# Nanobody variants against a DUF4440 domain protein

The target is a DUF4440 domain-containing protein from Pseudomonadota, and the sequence used may be one domain of it. The site comprises an alanine-rich face of the N-terminal helix, a nearby loop, and a turn and strand near the C-terminus.

Target sequence: MRANDIDSAAGREAIQALCNAVLDDFMAALNAHDAAGMDACMHFPHTRFAGRSIKVYQAPGDNPMDLFARLQAEDGWRYSRWESREVIQYNTDKAHVALSYTRYRADDSVIGVYESLYVMTCENGRWGIQARSSFGP

Starting nanobody: QLQLVESGGGLVQAGGSLRLSCTASGRSIAMGWFRQGPGKEREFVALIYRLSDTGYYADSVKGRFTISRDNAKNTLYLQMNSLKSEDTAVYYCAAIAYDEDLGENRWYWGKGTRVTVSS

Folding the sequences together gives this model.
């Protein structure tokens, strides 16, 4: 599927901006340890393909609530930041976003840089993260 | 085919306000505004879905512009406050709606209305 003549670049920019707004809210919720805020950025059922493991979260509240504690305990995680977010395939209500983010410790040292593919969809006038594919746990 | 007619453009001093309107000939899934400044590419400004009360905004206009709609009249509005010279552009109404010939949703565009912000 391809966008029309003059809207190929403008349409992509609009979808990119819509996705970025959701992803900004998602990152803010993550950094605030706000599980409900993270759920509000998602659509359910929400699929997480982490490495070779597939998990489906049927409803808000089904995400692991110990995520923040595990990240902190394992690596000293304090916050994350988006490094890149590029819509690579899209139409008017769905987008594939190739992205990366850095995890940081409290002293601003880098834990690592992580890559993922997010599937974002618009349902009932709201964009949200429907699925995530990452290379590791 | 869906038709979109903009109005409300004009000359306004920096710091001022202006309200754009767009009337659609029929229903759409979403309506929004794009703009094209001198020597620039057309860029996204704001979009609002028919089923949502909240809009999406480009970073450059967040906090200054408010998009709204009246679904009964198929009319879209853009309230532009705290205008800057860089807001000077032709503003295009846009909509996402089903195209029967393509069998899919696509963008529809108005002819634009000119906004000039003077210092």
């Amino acid at each position: 599927m391809r966008a029309n003549d003059i809207d190929s670049a403008a349409g992509r920019e609009a979808i990119q901006a819509l996705c970025n707004a959701v992803l900004d809210d998602f990152m803010a919720a993550l950094n605030a340890h706000d599980a409900a805020g993270m759920d509000a950025c998602m659509h359910f059922p929400h699929t997480r393909f982490a490495g070779r493991s597939i998990k489906v979260y049927q409803a808000p509240g089904d995400n692991p609530m110990d995520l923040f504690a595990r990240l902190q305990a394992e690596d000293g995680w304090r916050y994350s930041r988006w490094e890149s977010r590029e819509v690579i395939q899209y139409n008017t209500d769905k987008a594939h976003v190739a992205l990366s983010y850095t995890r940081y410790r409290a002293d601003d040292s880098v834990i690592g840089v992580y890559e993922s593919l997010y599937v974002m969809t618009c349902e009932n006038g709201r964009w949200g993260i429907q699925a995530r594919s990452s290379f590791g746990p | 085919q869906l038709q979109l007619v903009e109005s409300g453009g004009g000359l306004v001093q920096a710091g001022g306000s202006l309200r754009l309107s767009c009337t659609a000939s029929g229903r759409s899934i979403a309506m929004g505004w794009f703009r094209q400044g001198p020597g620039k590419e057309r860029e996204f400004v704001a979009l609002i879905y028919r089923l949502s009360d909240t809009g999406y905004y480009a970073d450059s206009v967040k906090g200054r512009f408010t998009i709204s709609r009246d679904n009964a009249k198929n009319t879209l509005y853009l309230q532009m406050n705290s205008l800057k010279s860089e807001d000077t552009a032709v503003y295009y109404c846009a909509a996402i709606a089903y195209d029967e010939d393509l069998g899919e949703n696509r963008w529809y565009w108005g002819k634009g209305t000119r906004v000039t912000v003077s210092s």

All effects on binding described here come from structure prediction, and none has been measured at the bench. Residues are numbered sequentially along each chain, without an antibody numbering scheme. Each mutant is made from and compared with the baseline, the best design so far.

## The helix face and its neighbours

The first mutant, Y49R, is predicted to boost binding. Binder Y49 lies against target C122, G125 and W127 and hydrogen-bonds to W127, whereas R49 rests on target A21 and forms a salt bridge with D25. The pose shifts: binder Y56 gains target A17 and N20, and binder E43 moves away from the like charge of target E13, although binder F44 loses its backbone hydrogen bond to E13. The benefit may owe as much to this repositioning as to the salt bridge. Y49R is carried forward.

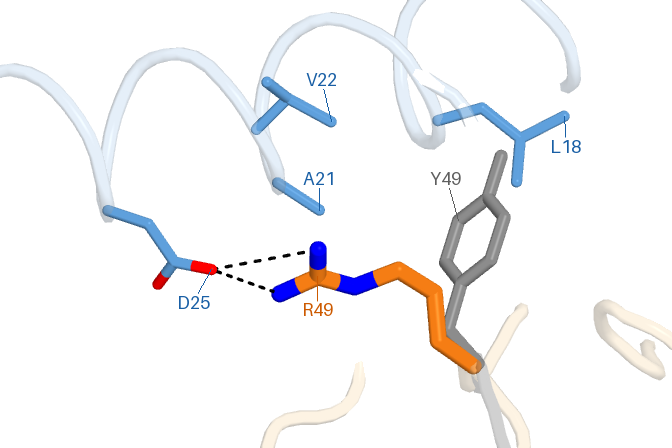
Y49R near target L18, A21, V22 and D25, with the old binder laid onto the new pose, the old side chain gray, the new one orange and the target's residues blue. The close-ups each come from a single predicted structure, whose polar contacts are dashed; the description keeps to bonds found in a majority of the models.

With L47W, Y56H and R106Y together, the modelled interface deteriorates sharply. In the baseline, binder L47 touches target L18, binder Y56 lies along A17, N20 and A21 and hydrogen-bonds to D24, and binder R106 only grazes T92. The mutant cannot be placed with confidence. Tryptophan may crowd the helix, or histidine may fall short of D24, but the changes cannot be judged separately.

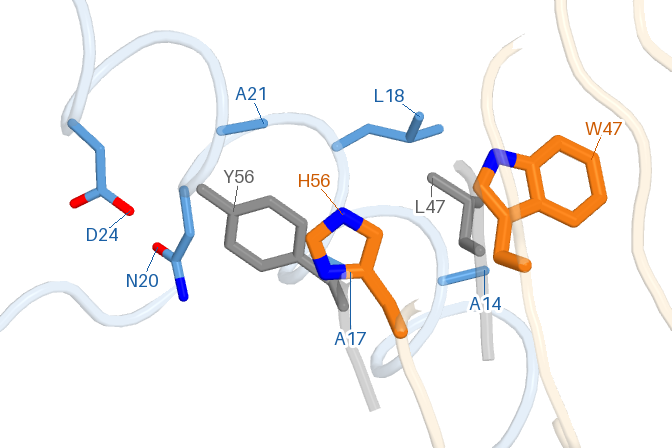
Y56H and L47W beside target A14, A17, L18, N20, A21 and D24.

I29Y is predicted to diminish binding. Binder I29 contacts target C122 and G125 at the turn. Tyrosine keeps only G125, and binder I96 also loses target T92. A compact aliphatic side chain seems to fit this corner better than a long aromatic one.

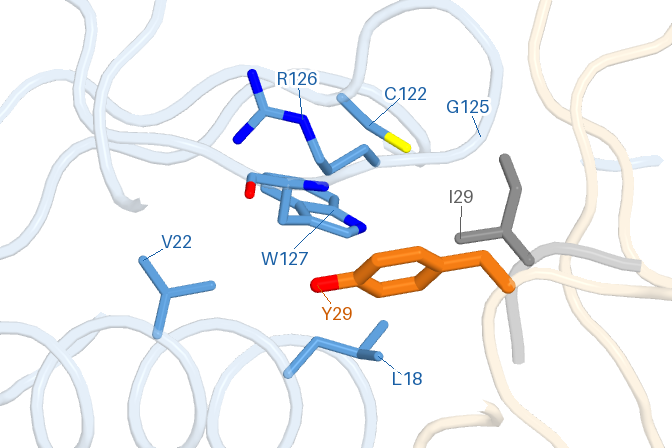
I29Y with target C122, G125, R126 and W127.

The combination of Y56F, N105D and R106S is predicted to be very harmful. No reliable pose emerges. Phenylalanine lacks the hydroxyl that binder Y56 offers target D24. Binder N105 hydrogen-bonds to target D93 and the backbone of C122, and aspartate would put a negative charge beside D93 just as the neighbouring binder R106 is removed. Either effect could contribute.

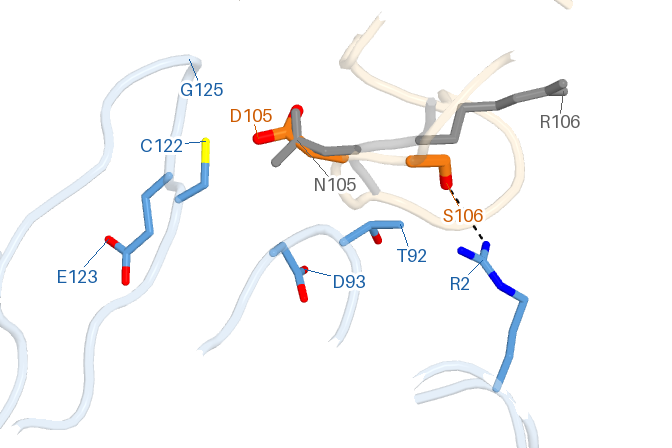
N105D and R106S near target R2, T92, D93 and C122.

With R49Y, N105S and W107F, the modelled interface improves. The restored binder Y49 gives up the salt bridge to target D25, settles among L18, A21, V22 and W127, and hydrogen-bonds to the W127 backbone. This is a more hydrophobic seat than it has in the starting design. Binder S105 loses asparagine's bond to target C122, keeps those to D93, and adds packing and a backbone hydrogen bond with T92. Binder F107 touches target I6, A14 and T92, as tryptophan does. Elsewhere, binder A30, L47 and L51 gain target L18, A14 and R126, respectively. All three changes enter the baseline.

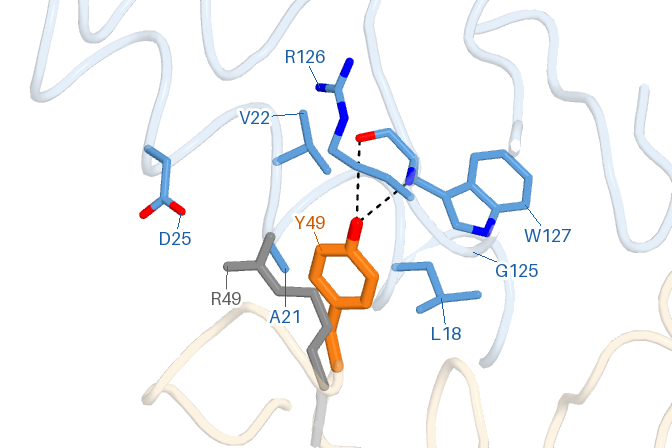
R49Y among target L18, A21, V22, D25 and W127.

## Between the helix and target W127

Y49R, I96H and F107W together are predicted to be harmless, leaving binding about level. Binder R49 exchanges the hydrophobic seat for target A21 and the D25 salt bridge. Binder I96 only brushes target I15 and L18, but H96 rests on L18 and hydrogen-bonds to W127, and binder W107 reaches L18 in place of T92. These contacts, with a new salt bridge from binder E104 to target R2, may make up for the missing tyrosine. The baseline stays.

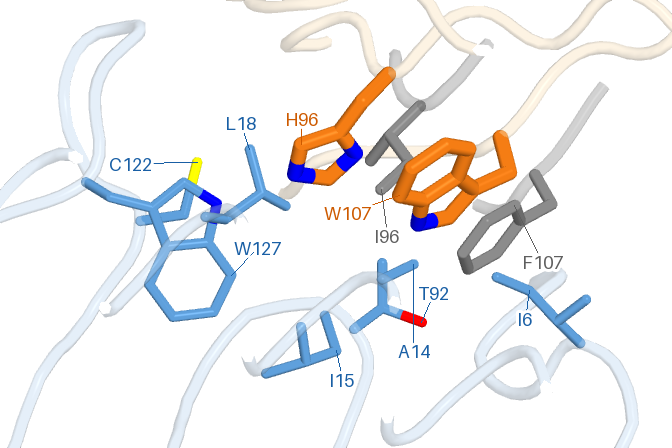
F107W and I96H with target I6, A14, L18, T92 and W127.

Predicted binding is essentially unchanged by Y49R, E104R and S105N. Binder R49 again pairs with target D25, and binder N105 reproduces serine's contacts with T92 and D93. Binder position 104 stays at the fringe of target D93 with either charge. Removing a negative charge there might offset the loss of tyrosine, though R104 forms no salt bridge. None of these changes is kept.

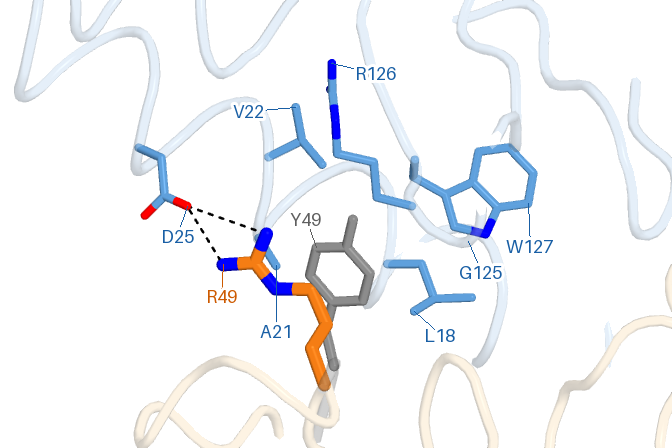
Y49R facing target L18, A21, V22, D25 and W127.

Combining Y49R, I96L and R106E is predicted to diminish binding greatly. Binder R49 makes the same exchange, while binder L96 and E106, at positions previously only just in contact, meet target W127 and A3, respectively. Binder F44 loses target A10 and A14 but gains A17 and a backbone hydrogen bond to E13. Packing along the helix is rearranged, and no one change can be assigned the loss.

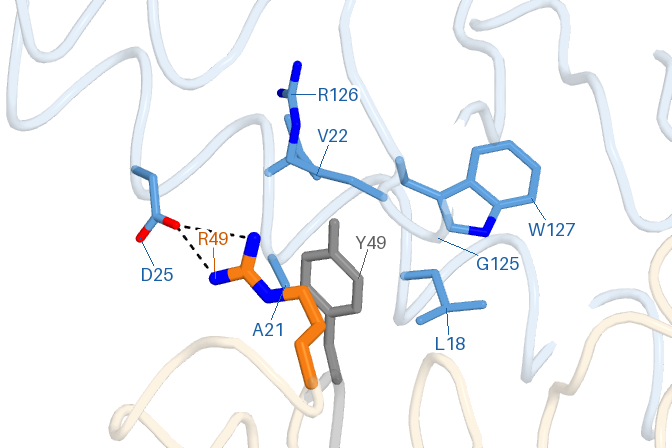
Y49R alongside target A21, V22, D25 and W127.

I96H alone is predicted to be harmful. Where isoleucine hardly reaches the target, binder H96 contacts L18 and T92 and hydrogen-bonds to W127 and the T92 backbone. Binder A30 loses target L18. The added contacts do not explain the result, though burying a polar ring may cost more than its hydrogen bonds return.

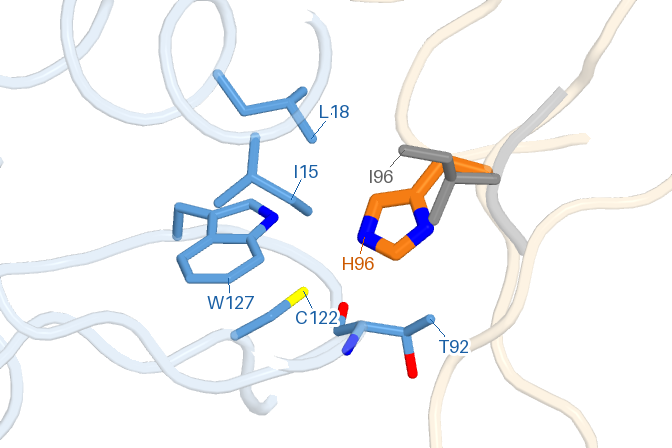
I96H among target I15, L18, T92, C122 and W127.

## Along the helix and across to the turn

With F107W alone, the modelled interface deteriorates severely. Binder F107 spans target I6, A14 and T92, whereas W107 sits on G11 and A14 in a shifted pose. Binder I29 leaves the turn, binder A30 leaves target L18, and binder E43 again approaches the like-charged target E13. The larger ring appears hard to accommodate while binder Y49 occupies its hydrophobic seat. That reading also fits the tolerance for tryptophan in designs carrying R49.

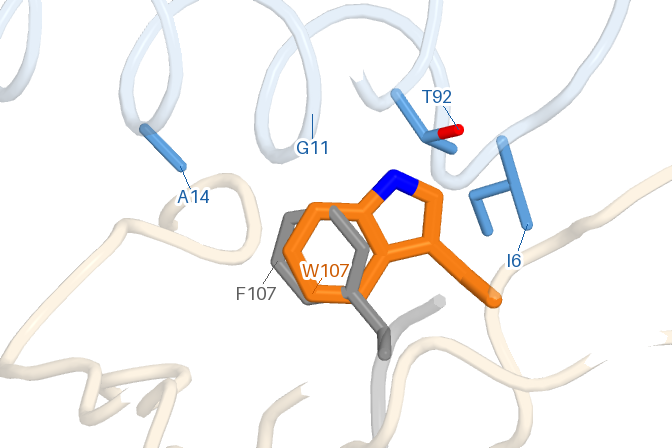
F107W near target I6, G11, A14 and T92, with the old binder laid onto the new pose.

The mutant carrying I29P, L47Y and Y56S is predicted to diminish binding steeply. Its pose is too uncertain to read contacts from. In the baseline, binder I29 holds the turn, L47 covers target A14, A17 and L18, and Y56 hydrogen-bonds to target D24 and the N20 backbone. Proline restricts the backbone, tyrosine adds bulk and serine removes a broad packing surface, so any of them could be responsible.

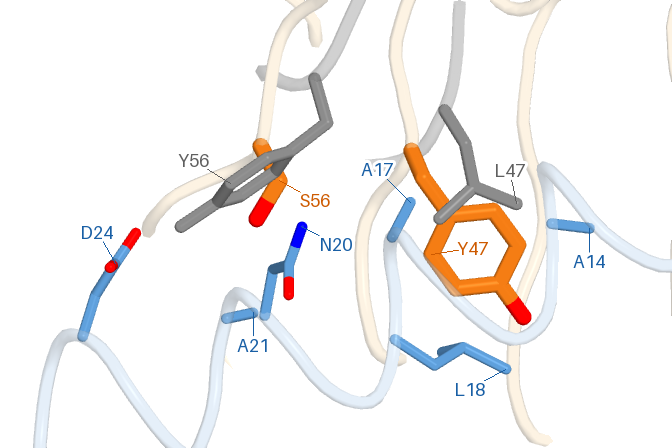
Y56S and L47Y beside target A14, A17, L18, N20, A21 and D24.

I29G, S52W and L102Q are together predicted to be strongly harmful. Here too, no dependable placement results. Glycine removes the side chain that meets target C122 and G125, and tryptophan adds bulk where binder S52 just skims target A21. Binder L102 has no consistent target contact, so the other changes are likelier causes, although an effect on the binder's own loop is possible.

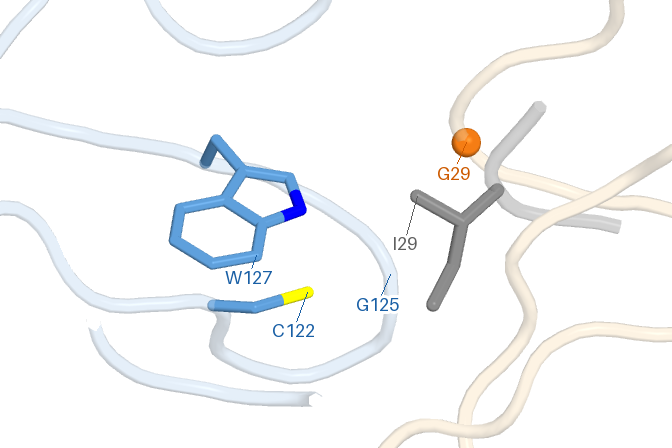
I29G opposite target C122, G125 and W127.

## Around target L18 and the T92–D93 loop

The modelled interface deteriorates with Y49R, L51N and S105N. Binder R49 trades tyrosine's seat for the salt bridge to target D25, and binder N51 loses leucine's contact with R126. Binder N105 keeps the hydrogen bonds to the target loop but not the packing against T92, and binder E104 comes close to the like-charged D93. Several small costs may be adding up.

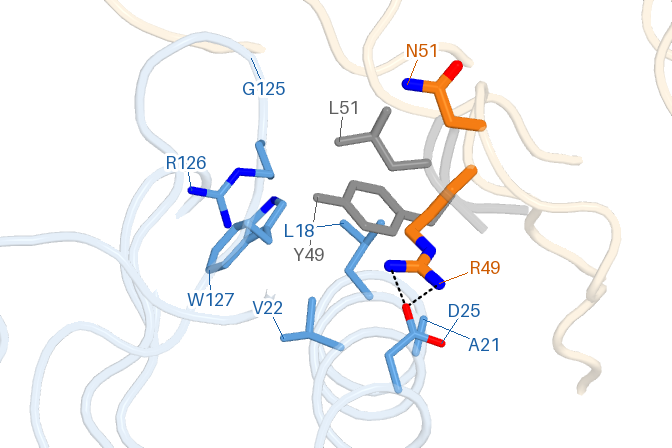
Y49R and L51N with target A21, D25, G125, R126 and W127.

Y49R by itself, on this baseline, is predicted to diminish binding sharply. Binder R49 keeps target A21 and gains D25 but gives up L18, V22 and W127, including the backbone hydrogen bond. Binder I29, A30 and L51 also lose target C122, L18 and R126, respectively. The same change is favorable in the starting design, where tyrosine sits differently. The salt bridge seems a poor exchange once the ring has a well-fitted hydrophobic seat, unless other changes compensate.

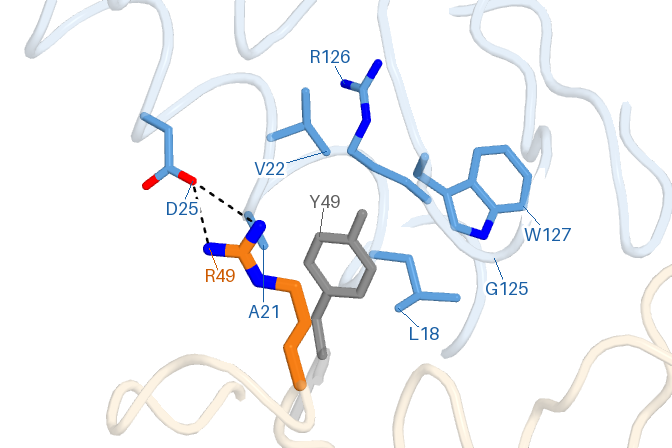
Y49R set against target L18, A21, V22, D25 and W127.

L47V is predicted to be highly harmful. Binder L47 lies across target A14, A17 and L18, and with valine no trustworthy pose remains. Valine is still hydrophobic, but it is shorter and branches closer to the backbone. Because alanines project so little from the helix, the binder probably has to supply the reach.

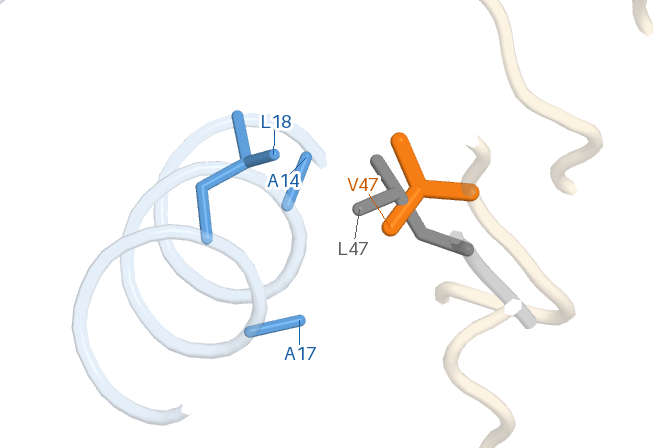
L47V over target A14, A17 and L18.

With L51E, L102E and S105K, the modelled interface deteriorates greatly. Binder E51 loses target R126 and only grazes N124, while binder position 102 still has no lasting contact. Binder K105 keeps touching target T92 and forms a salt bridge with D93, but serine's hydrogen bonds to that loop disappear. The pose shifts and binder I29 leaves the turn. A long charged side chain may be a poor substitute for close backbone pairing, though its effect is not isolated here.

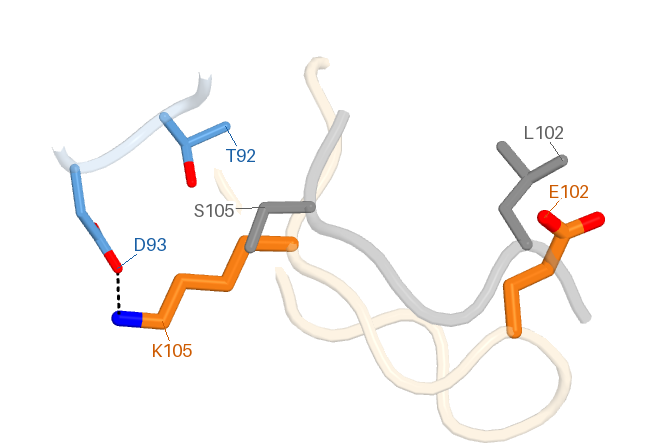
S105K and L102E with target T92 and D93, the old binder laid onto the new pose.

## The whole interface

The best design overall is the fifth mutant, whose predicted binding is far better than that of the start and whose interface is modelled with confidence. Because position 49 returns to tyrosine, it differs from the start only by N105S and W107F.

Final nanobody: QLQLVESGGGLVQAGGSLRLSCTASGRSIAMGWFRQGPGKEREFVALIYRLSDTGYYADSVKGRFTISRDNAKNTLYLQMNSLKSEDTAVYYCAAIAYDEDLGESRFYWGKGTRVTVSS

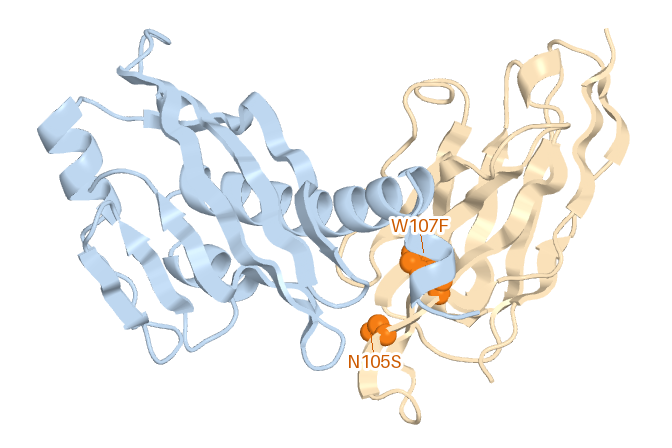
The whole final complex, with the target pale blue, the binder pale orange and the side chains changed by N105S and W107F as orange spheres.

The predictions favor closely sized hydrophobic side chains along the target helix. Single changes give the clearest support to binder L47 over target A14, A17 and L18, binder F107 against I6, A14 and T92, and, alongside F107, binder Y49 among L18, A21, V22 and W127. At the target's C122–G125 turn, they prefer isoleucine to tyrosine at binder position 29. Binder F34 and F44 also cover the helix but are never varied.

At the polar edges, the favored design has binder Y56 hydrogen-bonding to target N20 and D24, and a small neutral residue at binder position 105 pairing with T92 and D93. Serine fills that role, and asparagine can make similar bonds. Evidence for both positions comes only from combined changes.

On this design, the predictions argue against shortening binder L47 and against introducing W107, R49 or H96 alone. Combinations that put a bulky ring at 47, replace Y56 or place a charge at 105 also fare poorly. An added salt bridge or hydrogen bond is no guarantee of better predicted binding, and each change needs judging again once its neighbours or the pose have changed.